# Shaping a nanobody against a GNAT acetyltransferase

The target is an acetyltransferase (GNAT) family protein from Solirubrobacter.

Target sequence: MFNQLTRRKEIPVTHSTLRIRQARHSDAAALERLAALDSSRMPHGDVLLAEVGDELWAALSLDDGHAVADPLRPSADAVLLLGQRGRQLRRRARRGAHARLRFA

Starting nanobody, numbered sequentially along its chain: EVQLVESGGGVVQPGRSLRLSCAASGFNISKYNMHWVRQAPGKGLEWIGNINTEGRKYYNPSLKSLVTISRDDSTNTLYLQMNSLRAEDTAIYYCARKEKNLPQLDYWGKGTLVTVSS

Structure prediction before any mutation:
């Protein structure tokens, strides 16, 4: 709930259902909203998403590392995990096939 | 000390307009992404929109035609203009600052109540 002081609003968090997956074209609207929430440009190229339950909390471009996150959620761990996963996938891509999905 | 103080709330009739202010102290609002968020009675937080350090504005699509965010760097004040107010716009309205290097809003005001009632 809100504190009496000028503080970040806290929301209870469970992290047991965090999922990381690659974006599909059907995610474009959710990504656009997420980028707007973060006052930021859309991530371009191959994009990873971090979801908690059914909610999109963060996204990361594999091309340039640009990340956006929902500032109304406790998204810091999701952003960290996206970064770790992104590094793993970039190593894998150097060895093998290119990612199958691109955003402009 | 970082502080955000909202003002301009009150009771207004449906169809009217209202401008809210958020006076910031302890930091320069032109250097941070600044947000408006509201909470209707018994409901969760609803994002209204933001203005970034370059002056670009982003809005909740469901509210885009009804609201305008602006700021005055010389008075360090953020504004929310609301038009064509409806009963469902009754809420506590908060301004908040986005932290530069973390994905969260780090300071919030105490809010100002807007009641839309005939």
């Amino acid at each position: 709930m809100f504190n009496q002081l000028t503080r970040r609003k806290e929301i209870p968090v469970t992290h047991s259902t965090l999922r990381i997956r690659q974006a599909r074209h059907s995610d474009a609207a959710a990504l656009e909203r997420l980028a707007a929430l973060d006052s930021s440009r859309m991530p371009h190229g191959d994009v990873l998403l971090a979801e908690v339950g059914d909610e999109l909390w963060a996204a990361l471009s594999l091309d340039d590392g640009h990340a956006v996150a929902d500032p109304l959620r406790p998204s810091a761990d999701a952003v960290l995990l996206l970064g770790q996963r992104g590094r793993q996938l970039r190593r894998r891509a150097r060895r093998g096939a290119h990612a199958r999905l691109r955003f402009a | 000390e970082v502080q955000l103080v909202e003002s301009g709330g009150g009771v207004v009739q449906p169809g009217r307009s209202l401008r809210l202010s958020c006076a910031a102290s302890g930091f320069n609002i032109s250097k941070y992404n600044m947000h408006w968020v509201r909470q209707a009675p018994g409901k969760g937080l609803e994002w209204i929109g933001n203005i970034n350090t370059e002056g670009r504005k982003y809005y909740n699509p469901s509210l885009k035609s009804l609201v305008t965010i602006s700021r005055d760097d010389s008075t360090n004040t953020l504004y929310l203009q609301m038009n064509s107010l409806r009963a469902e716009d009754t809420a506590i309205y908060y301004c908040a600052r986005k932290e530069k290097n973390l994905p969260q809003l780090d300071y919030w005001g105490k809010g100002t109540l807007v009641t839309v009632s005939s």

All structures and effects on binding described here are computed, not measured.

## CDR2 and CDR3

What happens with Y58L/D106Y, given that the binder's Y58, in CDR2, rests against target A36 and S39, while its D106, in CDR3, has no lasting contact? The modelled interface deteriorates sharply, and the starting sequence remains the working design. The mutant cannot be placed on the target with confidence. Leucine may be a poor stand-in for a broad aromatic ring, but either substitution could be responsible.

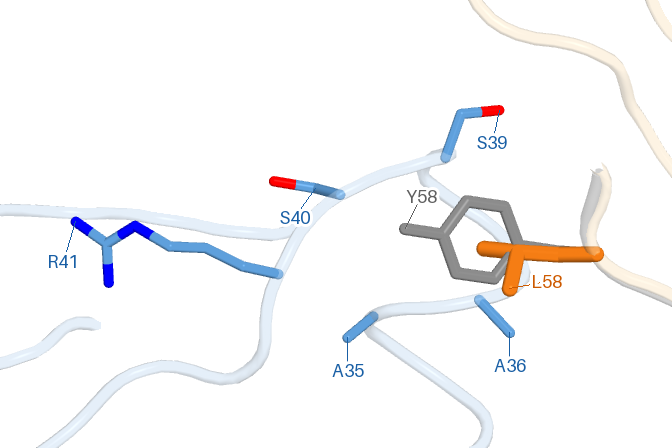
Y58L is laid onto the earlier design's pose, with the old side chain gray, the new one orange, and target residues including A36 and S39 blue. Only one of the repeated predictions is pictured each time, with dashes for its possible hydrogen bonds; the text follows the consensus of the predictions, so the two can differ.

How does N52K/L105V fare, when the binder's N52 only grazes target S39 and its L105 lies against target P71? It is inferior by the score and is set aside. No dependable pose emerges, so contacts cannot tell us whether the added charge in CDR2 or the shorter side chain in CDR3 is at fault.

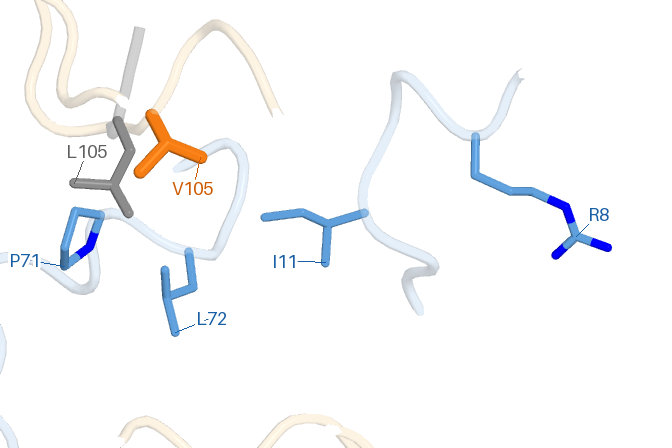
L105V is shown with target R8, I11, P71 and L72.

What about P103V/Q104E, where the binder's P103 sits on target A69, S75, A76 and V79, and its Q104 brushes target P71 and A76? The modelled interface improves, and this mutant becomes the working design. V103 keeps the helical contacts with target S75, A76 and V79 while letting go of A69. E104 now lies along target R73 and P74 and hydrogen bonds to the backbone of S75 and A76. Backbone NH groups at the start of a helix are natural partners for a carboxylate, which plausibly explains the gain, although the effects of the two substitutions are not separated.

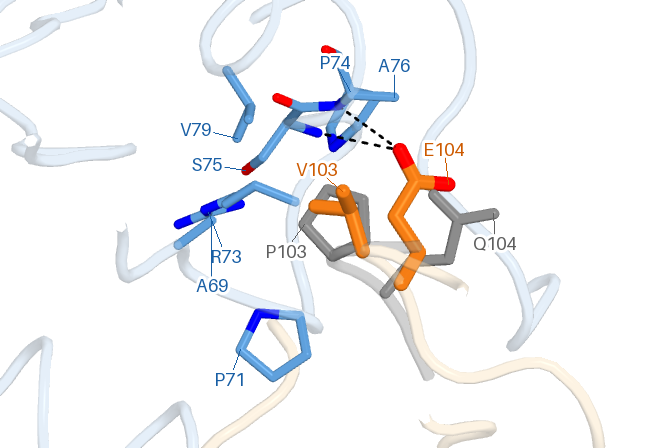
P103V/Q104E is shown with target A69, P71, R73, P74, S75, A76 and V79.

What should we expect from Y58L/L105W, with the binder's Y58 against target A36 and S39, and its L105 touching target P71 and L72 while sharing a backbone hydrogen bond with P71? By the model, this mutant is far less likely to bind, and it is dropped. It finds no reliable position on the target. Tryptophan might crowd the target loop, but Y58L has appeared in a large loss before, so the blame cannot be assigned.

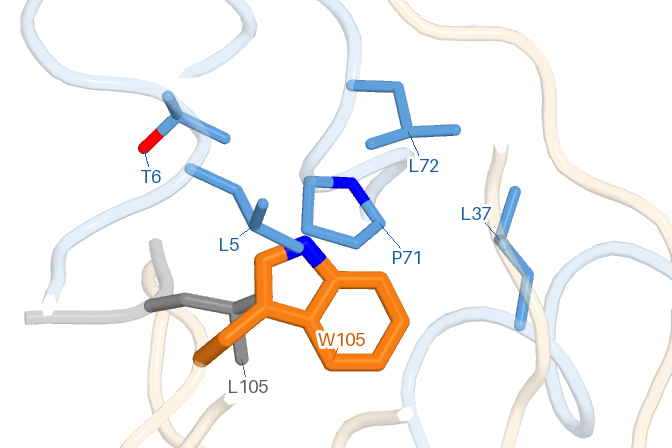
L105W is shown among target L5, T6, L37, P71 and L72.

Where does Y58R/K98N lead, replacing both the binder's ring on target A36 and S39 and the lysine that forms a salt bridge with target D38 and touches P71? The pair is predicted to weaken binding greatly, so the working design stands. There is no trustworthy pose to inspect. Lost ring packing and the loss of the lysine's contacts are both possible causes.

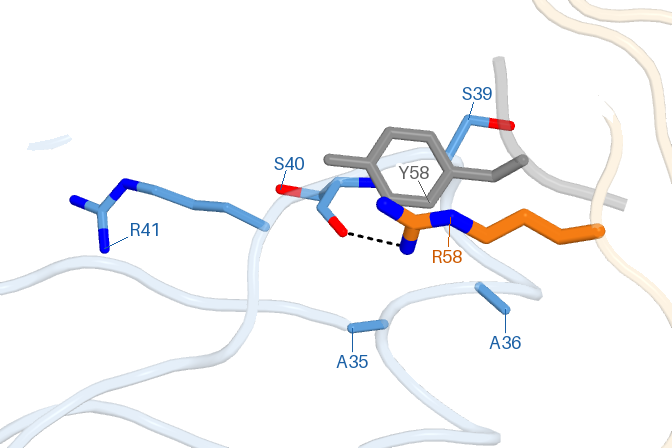
Y58R is shown beside target A35, A36, S39, S40 and R41.

What follows from H35A/V103S, when the binder's H35, in CDR1, lightly touches target L37, S39 and P71, and its V103 covers target S75, A76 and V79? The mutant is far inferior by the score and is not kept. Its placement is uncertain. Both side chains shrink, so serine may leave the largely nonpolar helix patch poorly covered, or alanine may remove support within the nanobody.

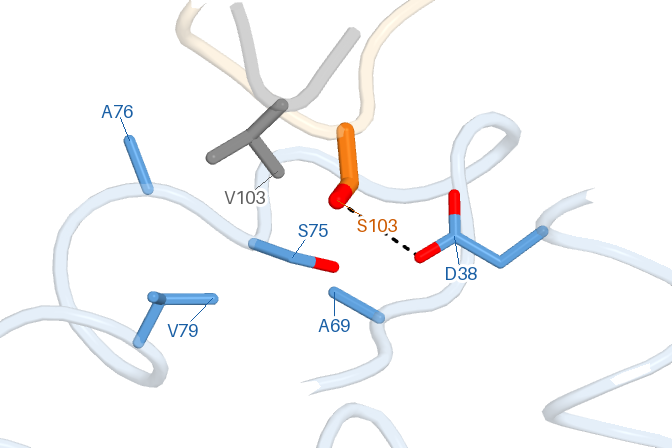
V103S is shown with target D38, A69, S75, A76 and V79.

## CDR3 beside target D38 and the helix at S75

What does K98H do alone, at the binder lysine that pairs with target D38 and leans on P71? Predicted binding is essentially unchanged, and the working design keeps K98. Histidine holds the contact with target P71 but gives up the salt bridge. This suggests that the charge pair contributes little, as often happens when water competes for both partners.

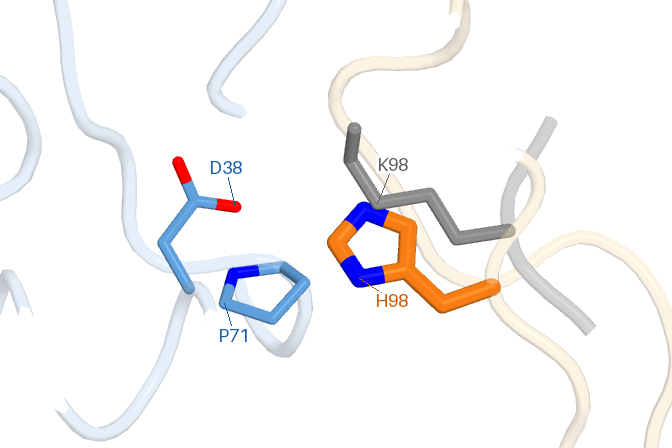
K98H is shown with target D38 and P71.

And V103I, which adds a single carbon to the binder's valine on target S75, A76 and V79? It is expected to reduce affinity, so valine stays. Isoleucine touches the same target residues, and the contacts therefore do not explain the loss. One possibility is that the space against the helix is snug, so that even a similar side chain fits less comfortably.

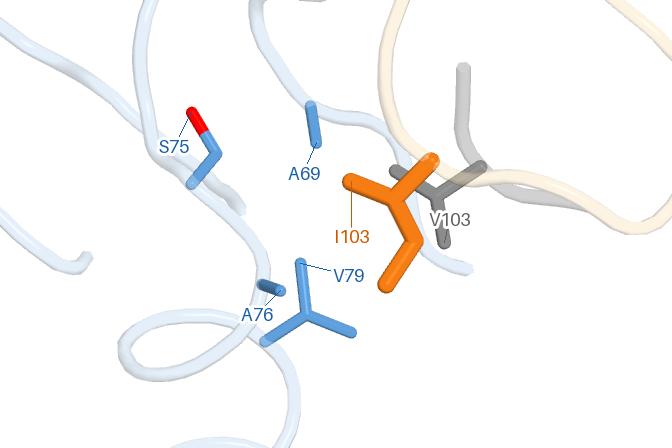
V103I is shown against target A69, S75, A76 and V79.

How does the model respond to V103Q/E104M, which replaces that same valine along with the binder glutamate lying on target R73 and P74 and bonded to the backbone of S75 and A76? The modelled interface deteriorates severely, and neither substitution is retained. No convincing pose remains. Methionine cannot reproduce a carboxylate's hydrogen bonds, and glutamine brings a long polar chain to a compact nonpolar site, so either change, or both, could matter.

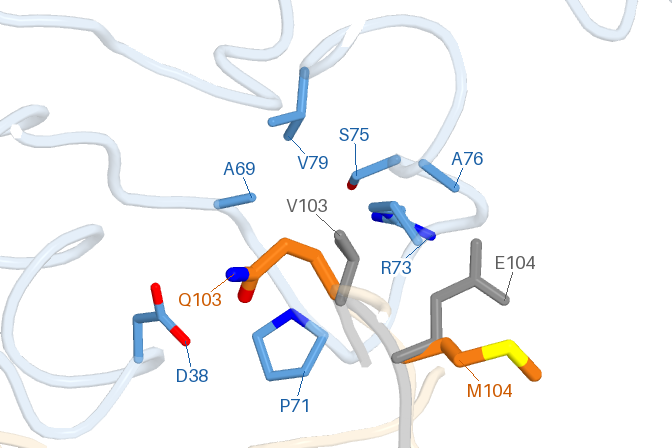
V103Q/E104M is shown with target residues including R73, S75, A76 and V79.

## CDR1 and CDR2 around target S39

What comes of N50F/N52T, given that the binder's N50 hydrogen bonds to target S39 and to the backbone of A36 and L37, while its N52 just reaches S39? The mutant is much less likely to bind, by the model, and is discarded. It has no well-defined position on the target. Phenylalanine is bulky and cannot make the amide's hydrogen bonds, which makes it a reasonable suspect, though N52T may also contribute.

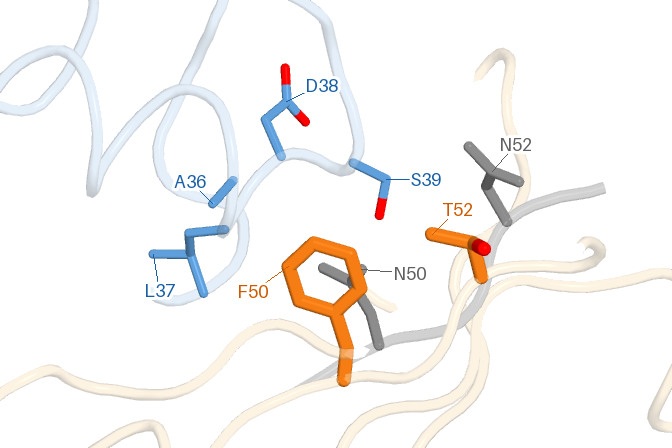
N50F/N52T is shown with target A36, L37, D38 and S39.

What if Y58R comes by itself, replacing the binder's ring on target A36 and S39? It is predicted to weaken binding, and tyrosine stays. The pose shifts, with arginine still touching target A36 and now hydrogen bonding to the backbone of A35 and S40, but no longer resting on S39. The new bonds apparently do not repay the exchange of a flat, rigid surface for a flexible, charged chain.

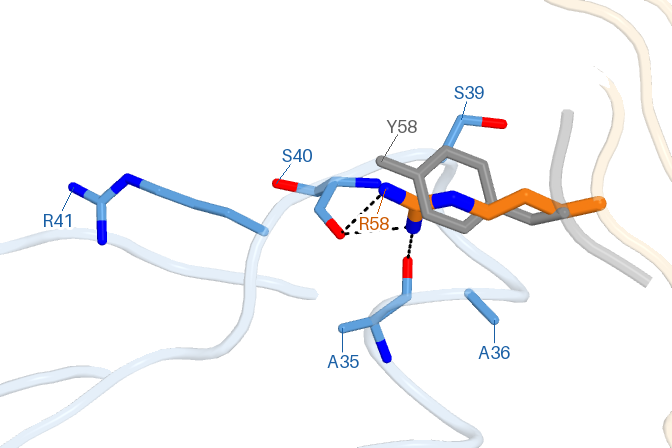
Y58R is shown with target A35, A36, S39, S40 and R41.

How about N33S/Y58F, where the binder's N33 skims target D38 and S39 and its Y58 lies on target A36 and S39? This mutant is inferior by the score and goes no further. S33 gains a hydrogen bond to target S39 and F58 preserves the ring's contacts, so the contacts offer no clear cause. The tyrosine hydroxyl may matter, or serine may be too small or too polar at position 33.

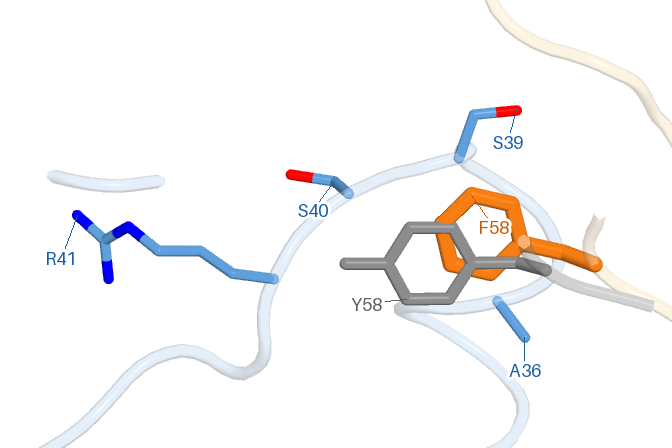
Y58F is shown beside target A36, S39, S40 and R41.

What is the effect of N52K alone, at a binder residue in only glancing contact with target S39? It is expected to reduce affinity greatly, and N52 is retained. The model cannot settle on a pose. A long, charged side chain may be hard to accommodate beside this target loop, and a light contact evidently does not mean that a position is free to change. The result also makes N52K a likely cause of the earlier loss with N52K/L105V.

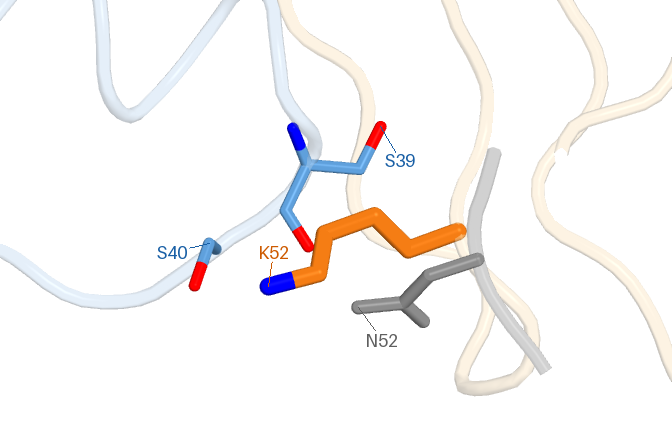
N52K is shown with target S39 and S40.

## The target loops at P71 and S39, and their surroundings

What does L105V do alone, shortening the binder residue that touches target P71 and L72 and bonds to P71 backbone to backbone? It is predicted to strengthen binding and joins the working design. The pose shifts: V105 keeps both the packing and the hydrogen bond with target P71, while the binder's framework residue W108 comes to rest on L72. The smaller side chain may let the neighbouring surfaces settle together better. Its earlier pairing with N52K shows how a useful substitution can be hidden in a losing mutant.

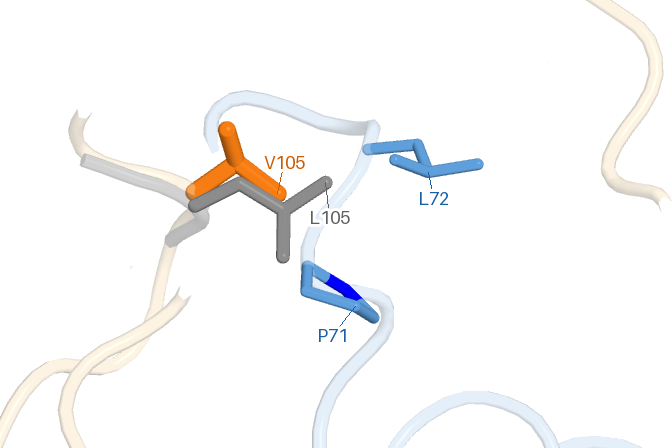
L105V is shown with target P71 and L72.

What happens when Y107F removes the hydroxyl from the binder tyrosine that touches target Q4? The score is about level, and the working design keeps Y107. Phenylalanine makes no persistent contact with the target, which suggests that the contact with Q4 adds little.

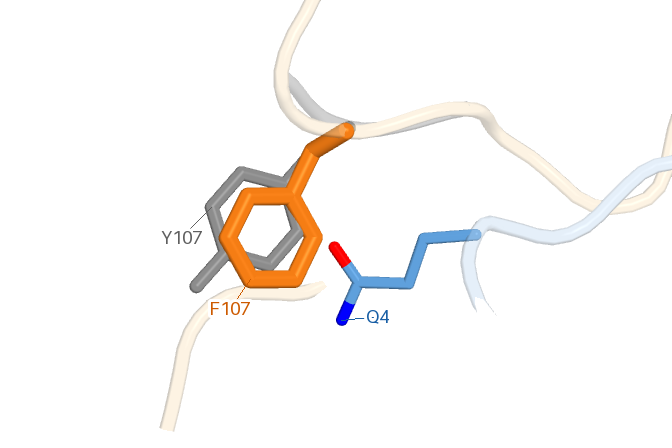
Y107F is shown with target Q4.

How does N33V/E54D turn out, with the binder's N33 at the fringe of target D38 and S39 and its E54 lacking any stable contact? The mutant is superior by the score, and both substitutions enter the working design. V33 presses against target S39, and the binder's N52 gains a hydrogen bond to the same serine, while D54 still has no steady partner on the target. A closer fit around S39 is the likely reason. Valine may supply it directly, but aspartate could also help by adjusting CDR2, so the credit belongs to the pair.

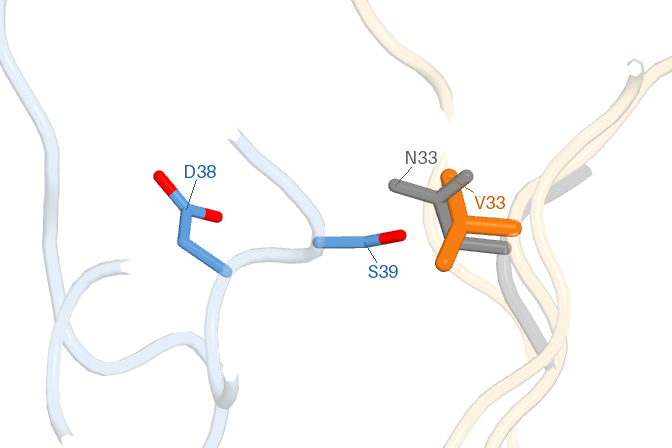
N33V is shown with target D38 and S39.

What about E104W, at the binder glutamate that lies along target R73 and P74 and hydrogen bonds to the backbone of S75 and A76? The modelled interface deteriorates greatly, and glutamate stays. Tryptophan touches target R7, P71, R73 and P74, and the binder's V105 picks up target L72, but the bonds to the helix backbone disappear. Broader packing seems unable to replace those well-placed polar interactions, in keeping with the earlier gain from P103V/Q104E.

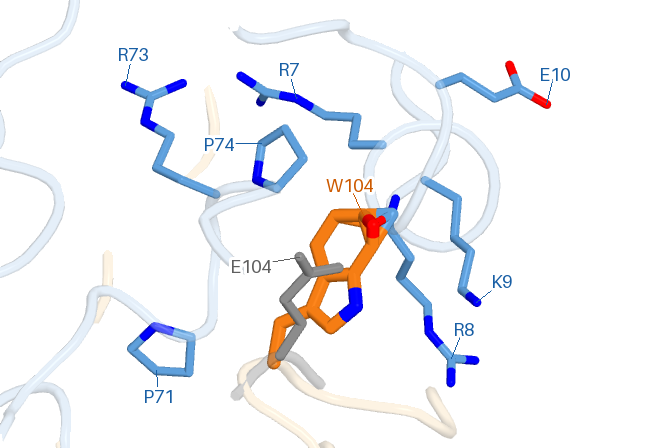
E104W is shown with target residues including R7, P71, R73 and P74.

## The whole interface

The best design carries N33V/E54D/P103V/Q104E/L105V. It is far superior to the starting nanobody by the score, and its interface is predicted with confidence.

Final sequence: EVQLVESGGGVVQPGRSLRLSCAASGFNISKYVMHWVRQAPGKGLEWIGNINTDGRKYYNPSLKSLVTISRDDSTNTLYLQMNSLRAEDTAIYYCARKEKNLVEVDYWGKGTLVTVSS

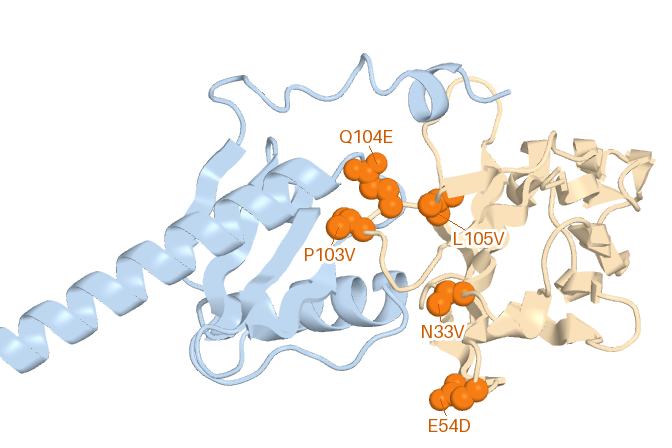
The final complex is shown with the target pale blue, the binder pale orange, and the side chains that differ from the start as orange spheres.

What, then, does this target want from a binder? Along target P71 to V79, the predictions favor a glutamate flanked by compact nonpolar residues in CDR3. The binder's E104 meets the backbone at the start of the helix, V103 covers S75, A76 and V79, and V105 holds P71 through packing and a backbone hydrogen bond. Valine is preferred to isoleucine at 103 and to leucine at 105. Binder position 98 also touches P71 and accepts lysine or histidine; its salt bridge to target D38 appears dispensable and is absent from the final model.

Around target A36 to S39, the predictions favor keeping the binder's short amides N50 and N52 for hydrogen bonding and Y58 for packing, along with V33, which arrives together with D54. The binder's R56 also bonds to the backbone of S39. Framework residues complete the modelled surface, though no mutant tests them: W47 meets target A36 and L37; V37, W47 and W108 meet target L72; and L45, Y94 and W108 meet target F2.

The predictions argue most directly against lysine at binder position 52, tryptophan at 104, arginine at 58 and isoleucine at 103. Paired substitutions add less certain warnings against bulky rings at 50 and 105, polar residues at 103 and leucine at 58. Overall, they favor close-fitting side chains that preserve hydrogen bonds to the target's backbone over larger ones that simply reach more of its surface.